# Editing a minibinder against NusB

The target is NusB, a bacterial transcription antitermination protein, here from Gemmatimonadota. Its binding site is mostly helical, with many arginines set among aromatic and aliphatic side chains.

Target sequence: MAAAHDGPVRRTGGGALTAAAATTPRAHLDRSRARAWALQVLYRWESDPEEVTLRQAFERTLATRRVAPRRLPYLERLIQGLERHGATVDDALDDALANWRLERLATLDRAILRLGGLELLFFEDVPPKVAIQEAVRLAERYGGSESPRFVNGVLDALYKRLRAAGDATAGP

The starting design is a 75-residue helical minibinder: SEGLTPEELEEKMDDIAEQLEDLVEMSKLQGRTAEQFFSKLDGLKKEHGGLVDRVLREKASPNILNHVAEMRAKQ

Folding the sequences together gives this model.
């Protein structure tokens, strides 16, 4: 087993020119659609009366839904990310929620926050603004009337905490 | 339509059809009311204009069409 560093991506306010987000409209579309599929997987996972793994929920979704092949690489990356880092993502979201608990949220809002949190914490190639905007888009499309504002507020707070931590460790 | 090649239009219409499938499936999973479902469908129509109605006529699966009909009957 490789001892790889898998801590959260360092986010600084001074930002260097680093890895860019997807460079083509098609790649952006593929990622946007993959996020929607990942949301469906997470919703199924949390709603299952049996205690199934996220991987099992993903495999069941692939077996019963027609996921365009172009979506699969990013969709797999999202699912793997949550399998590997889910506890860290949940802890970071709980911290950003202050006096609120992730477990008390509507299932859909929690799922969207987990996806956005994963990208903010672990996806260097996804600009934070994009991660937040795409999560808000999911909330607009699939959530309740207050979901977009709520999701935006939590992920913005998480991002600000990440920036503060990154700035404290970045040199002058 | 305007400014799109036929190939680009076909790809956009296929993408809209996929988005309609997602909307229908999430509606079923969440147990949305007809009012909630049509509110979300209207949002998609605002985003894409007349292409949504064109996709519903020309490319929508039976899954999409049946759910729309079911929700309309519940209004």
């Amino acid at each position: 087993m490789a001892a790889a560093h898998d801590g959260p991506v360092r986010r600084t306010g001074g930002g260097a020119l680093t890895a860019a987000a997807a460079t083509t409209p098609r790649a952006h579309l593929d990622r946007s659609r993959a996020r929607a599929w990942a949301l469906q997987v997470l919703y199924r996972w949390e709603s299952d009366p049996e205690e199934v793994t996220l991987r099992q929920a993903f495999e069941r979704t692939l077996a019963t839904r027609r996921v365009a092949p172009r979506r699969l690489p990013y969709l797999e990356r999202l699912i793997q990310g949550l399998e590997r880092h889910g506890a860290t993502v949940d802890d970071a979201l709980d911290d950003a929620l202050a006096n609120w608990r992730l477990e008390r949220l509507a299932t859909l809002d929690r799922a969207i926050l987990r996806l956005g949190g994963l990208e903010l914490l672990f996806f260097e190639d996804v600009p934070p603004k994009v991660a937040i905007q795409e999560a808000v888009r999911l909330a607009e499309r699939y959530g309740g009337s207050e979901s977009p504002r709520f999701v935006n507020g939590v992920l913005d707070a998480l991002y600000k905490r990440l920036r503060a931590a990154g700035d404290a460790t970045a040199g002058p | 339509s305007e400014g799109l090649t036929p190939e680009e239009l076909e790809e956009k219409m296929d993408d809209i059809a996929e988005q309609l499938e997602d909307l229908v499936e999430m509606s079923k999973l969440q147990g949305r009311t007809a009012e909630q479902f049509f509110s979300k469908l209207d949002g998609l129509k605002k985003e894409h204009g007349g292409l949504v109605d064109r996709v519903l006529r020309e490319k929508a699966s039976p899954n999409i069409l049946n759910h729309v009909a079911e929700m309309r009957a519940k209004q």

Every structure here is computed, and every change in binding is a prediction rather than a measurement. Each variant is made from, and compared with, the best design so far, called the incumbent.

1. What happens when E18W/D22W puts tryptophans in place of two acids on the binder's first helix? The variant ranks far lower. In the incumbent, binder E18 forms salt bridges with target R33 and R71 and a hydrogen bond with W37, while binder D22 pairs with target R33 and rests against Y142. The edited binder cannot be placed reliably, so there are no new contacts to read. Lost charge and added bulk are both plausible causes, and neither edit can be blamed alone.

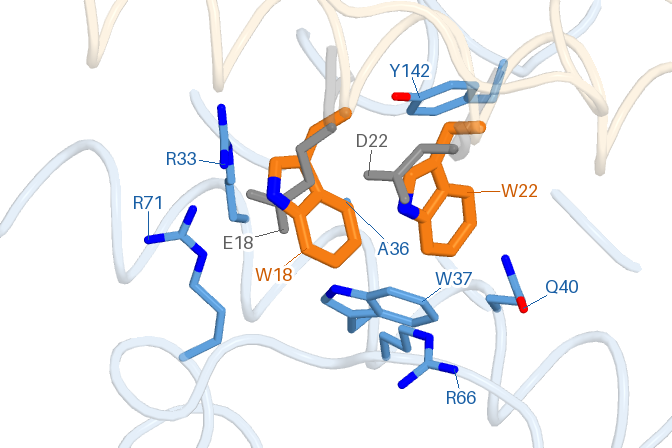
E18W/D22W near target R33, W37, R71 and Y142, with old side chains in gray, new ones in orange and target residues in blue. The close-ups each come from a single predicted structure, whose polar contacts are dashed; some don't hold up in repeat predictions, and the text doesn't count them.

2. How does a charge reversal, E18K, fare? It is a large predicted loss. Again the complex is too uncertain to interpret. Lysine brings a positive charge to where glutamate pairs with target R33 and R71, so repulsion probably replaces attraction.

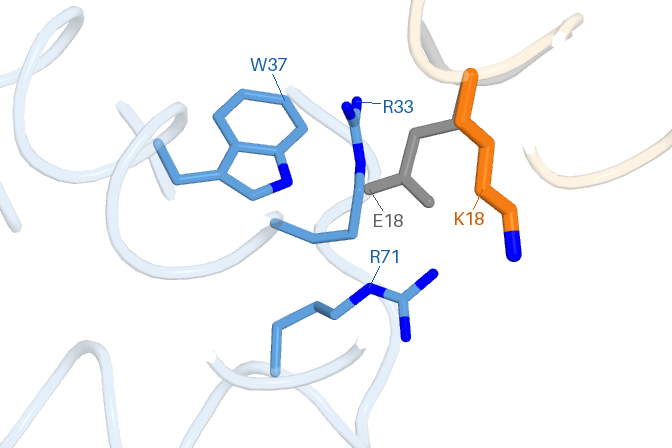
E18K beside target R33, W37 and R71.

3. What about L44Y/N63W, which adds aromatic rings to the second and fourth helices? The pair ranks worse. Binder L44 only grazes target R141, and the tyrosine finds no lasting partner. Binder N63 brushes target R65, and the tryptophan settles against it. Meanwhile the first helix's contacts shift: binder E18 trades packing on target R33 for R71, while binder D15 and E25 stop packing against target L29 and R65, respectively. The losses may outweigh the gains, though the two edits cannot be separated.

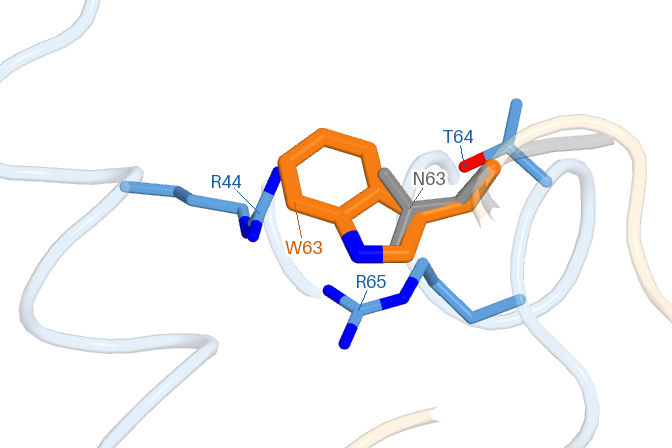
N63W near target R44, T64 and R65, with the old binder superimposed on the new pose.

4. What does D22W do by itself? It is disfavored by the calculation. The tryptophan lies against target Q40 and Y142 but gives up the aspartate's salt bridge to target R33. Binder D15, E18 and E25 each lose some packing, although D15 and M26 find new contacts. The ring may be too large to fit without disturbing its neighbors.

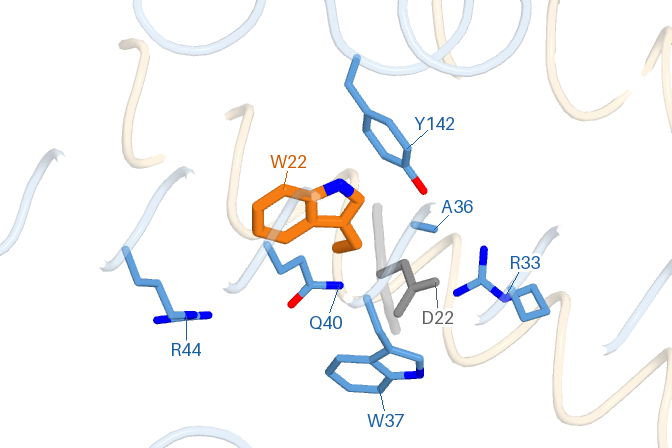
D22W among target R33, W37, Q40 and Y142.

5. Does H48F, on the second helix, make a difference? It ranks better and becomes the incumbent. Neither histidine nor phenylalanine stays in contact with the target. Elsewhere, binder D15 gains a salt bridge to target R26, and binder E25 loses its bridge to target R65. These contacts do not explain the gain; better packing within the binder is one possibility.

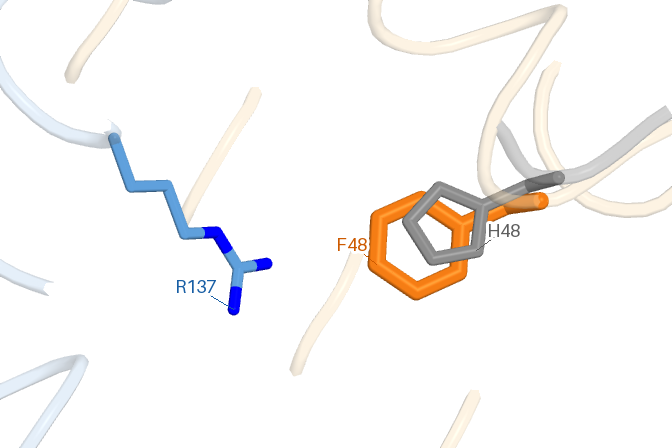
H48F with target R137.

6. And the neighboring edit, E47W? This one is predicted to be very harmful. Binder E47 forms salt bridges with target R137 and R141, whereas the tryptophan makes no sustained contact. The acid probably ties the second helix to this positive patch in a way a neutral ring cannot.

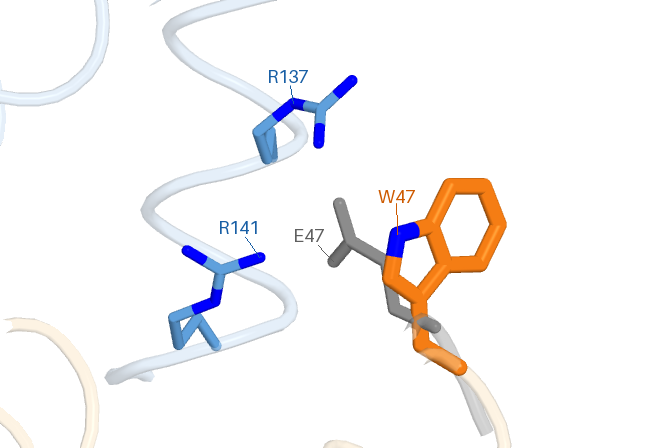
E47W beside target R137 and R141.

7. What comes of L29I, which swaps a leucine on the binder's first helix for its isomer? The result is a large predicted loss. Either side chain lies against target Y43 and R44, so the direct contacts offer no explanation. However, binder E25 no longer packs against target Q40, and binder D15 loses its pairing with target R26. Isoleucine branches closer to the backbone, which may alter how the helix sits.

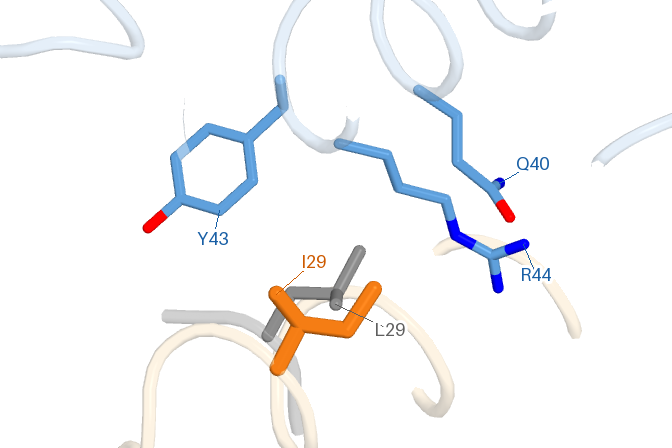
Binder L29I with target Q40, Y43 and R44.

8. What if D22I/Q30M makes two polar positions on the first helix hydrophobic? The variant ranks higher, and both edits join H48F in the incumbent. Binder D22 has a salt bridge to target R33 and hydrogen bonds to Q40 and Y142; isoleucine gives these up and nestles against target A36, W37 and Y142. Methionine drops the glutamine's hydrogen bond to the target Y142 backbone, stays against target Y43 and reaches L108. Nearby, binder D15 takes over from E18 as the charged partner of target R33. Covering nonpolar surface with suitably sized side chains plausibly repays the lost polar bonds, but neither edit can claim the credit alone.

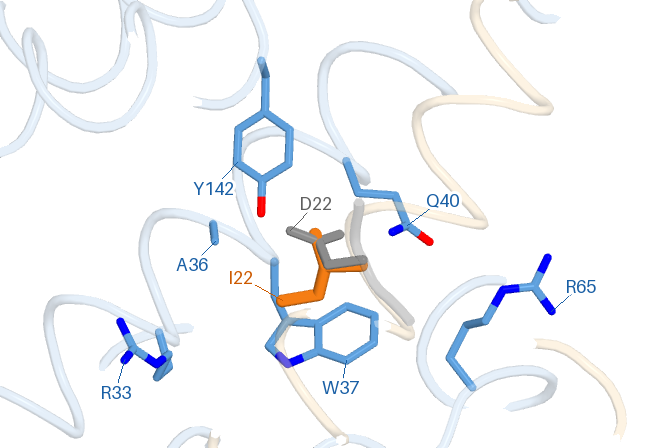
D22I among target R33, A36, W37, Q40 and Y142.

9. How does E18D do, keeping the charge on a shorter side chain? It ranks far worse. Binder E18 now packs against target W37 and R71, hydrogen-bonds to W37 and the A68 backbone, and forms a salt bridge with R71. Aspartate retains only the salt bridge. This position appears to need glutamate's reach as well as its charge.

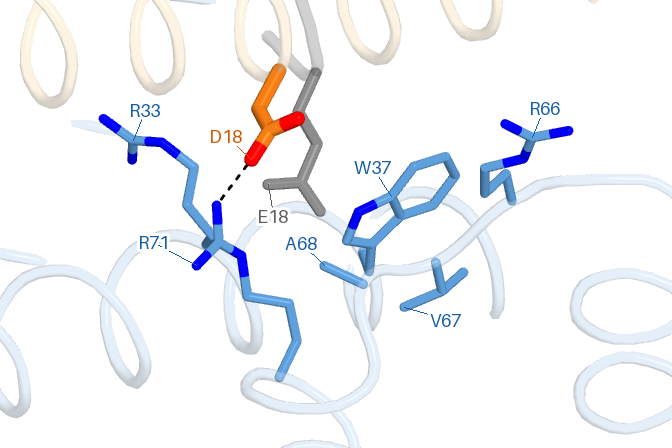
E18D near target W37, A68 and R71.

10. What of the opposite exchange a turn earlier, D15E? The calculation strongly disfavors it. Binder D15 touches target L29 and pairs with R33 and R71. Glutamate keeps the L29 contact and the R33 bridge, and also lies along R33, but loses R71. The longer side chain probably carries its charge away from the spot between these arginines.

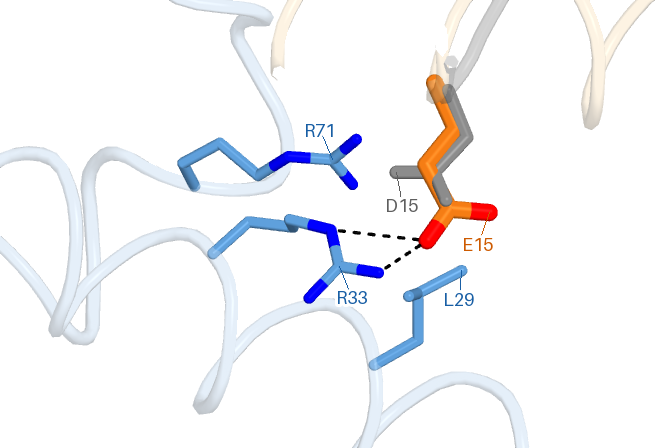
D15E with target L29, R33 and R71.

11. Where does Q19E/K59R land, with edits on the first and third helices? It ranks lower. Binder Q19 rests against target R33 and hydrogen-bonds to R141. Glutamate forms salt bridges with those arginines and adds a hydrogen bond to target Y142, while binder position 59 has no regular target partner before or after. The richer contacts do not account for the loss. Stripping water from another charge may be costly, or K59R may act indirectly.

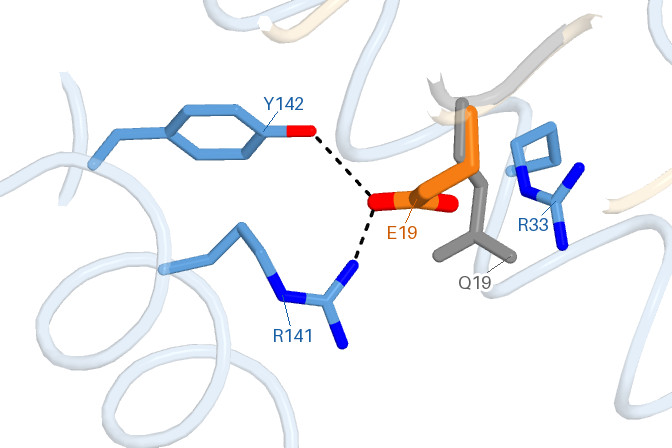
Q19E beside target R33, R141 and Y142.

12. What happens with D15Q, an amide in place of the acid? The variant ranks far below the incumbent. Glutamine lies against target L29 and R33, but the aspartate's salt bridges to target R33 and R71 are gone, as is binder E18's hydrogen bond to the target A68 backbone. Together with D15E, this suggests that the position needs a side chain both short and negative.

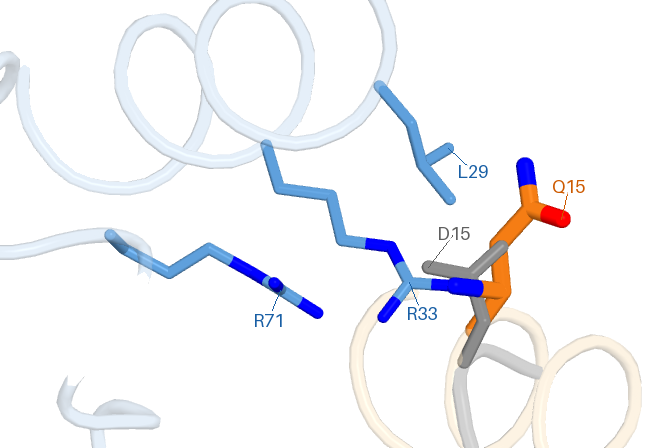
D15Q with target L29, R33 and R71.

13. How does the binder respond to an aromatic ring at L29F? The edit is predicted to be very harmful. The incumbent's leucine sits against target Q40 and Y43, while the variant yields no trustworthy arrangement of the complex. Given L29I as well, a reasonable inference is that this spot suits leucine's particular shape, and hydrophobicity alone is not enough.

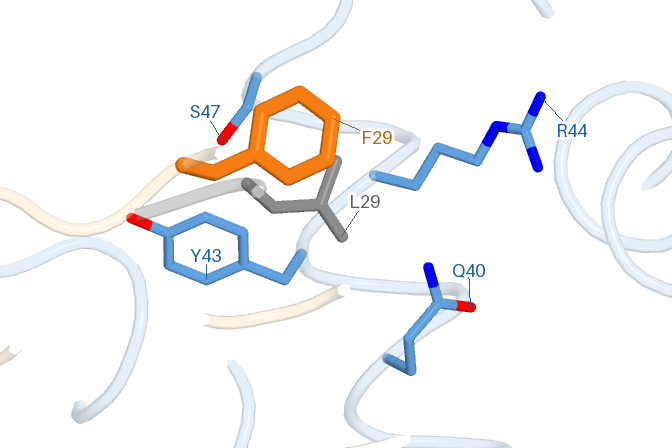
Binder L29F near target Q40, Y43, R44 and S47.

14. What does R32M do in the loop after the first helix? It brings a predicted gain and is carried into the incumbent. Binder R32 hydrogen-bonds to the backbone of target Y142, whereas methionine only skims that residue. Elsewhere, binder E25 picks up a salt bridge to target R44. Removing a positive charge near an arginine-rich surface may matter more than anything the methionine itself touches.

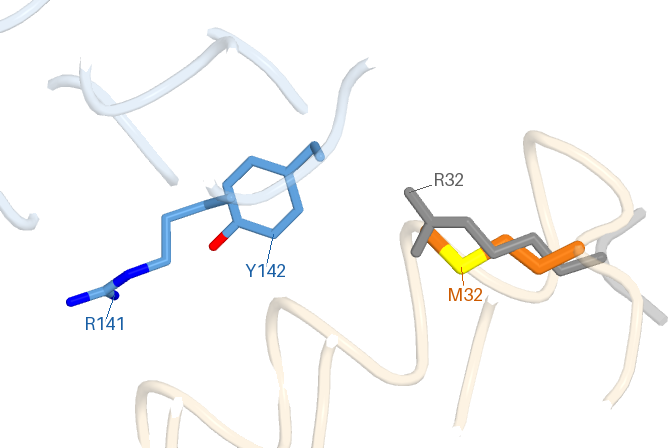
R32M beside target R141 and Y142.

15. Does G3E, an added acid near the binder's N-terminus, change anything? It is predicted to be harmless but ranks about the same, so the incumbent stands. Neither glycine nor glutamate keeps in touch with the target, and this loop is probably too remote to matter.

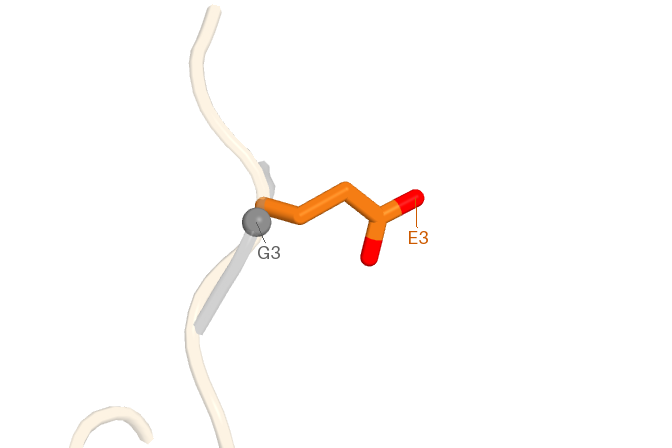
G3E, with no target residue near enough to be drawn.

The best design overall carries D22I/Q30M/R32M/H48F and ranks far better than the start, with a confidently predicted interface.

Final sequence: SEGLTPEELEEKMDDIAEQLEILVEMSKLMGMTAEQFFSKLDGLKKEFGGLVDRVLREKASPNILNHVAEMRAKQ

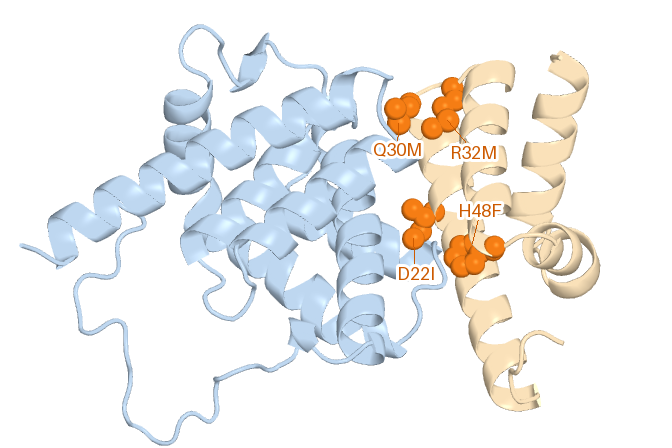
The whole final complex, with the target in pale blue, the binder in pale orange and side chains that differ from the start as orange spheres.

So what does this target want from a binder? The predictions favor a helix with precisely placed acids around a hydrophobic face. Binder position 15 prefers aspartate, facing target R33 and R71, and position 18 prefers glutamate, reaching target W37, A68 and R71. On the second helix, binder E47 is favored opposite target R137 and R141. Binder E11 and E25 also pair with target arginines in the model, though neither is tested by an edit.

For the hydrophobic face, the predictions favor leucine at binder position 29 and, taken together, isoleucine at 22 and methionine at 30. Along with binder L23 and M26, these cover target A36, W37, Y43, L108 and Y142. Binder M32 and F48 are favored too, probably for indirect reasons.

The calculation disfavors removing or reversing the key negative charges, changing the length of the acids at binder positions 15 and 18, reshaping the leucine at 29, and putting tryptophan at 22 or 47. Extra salt bridges or larger side chains do not by themselves promise better predicted binding.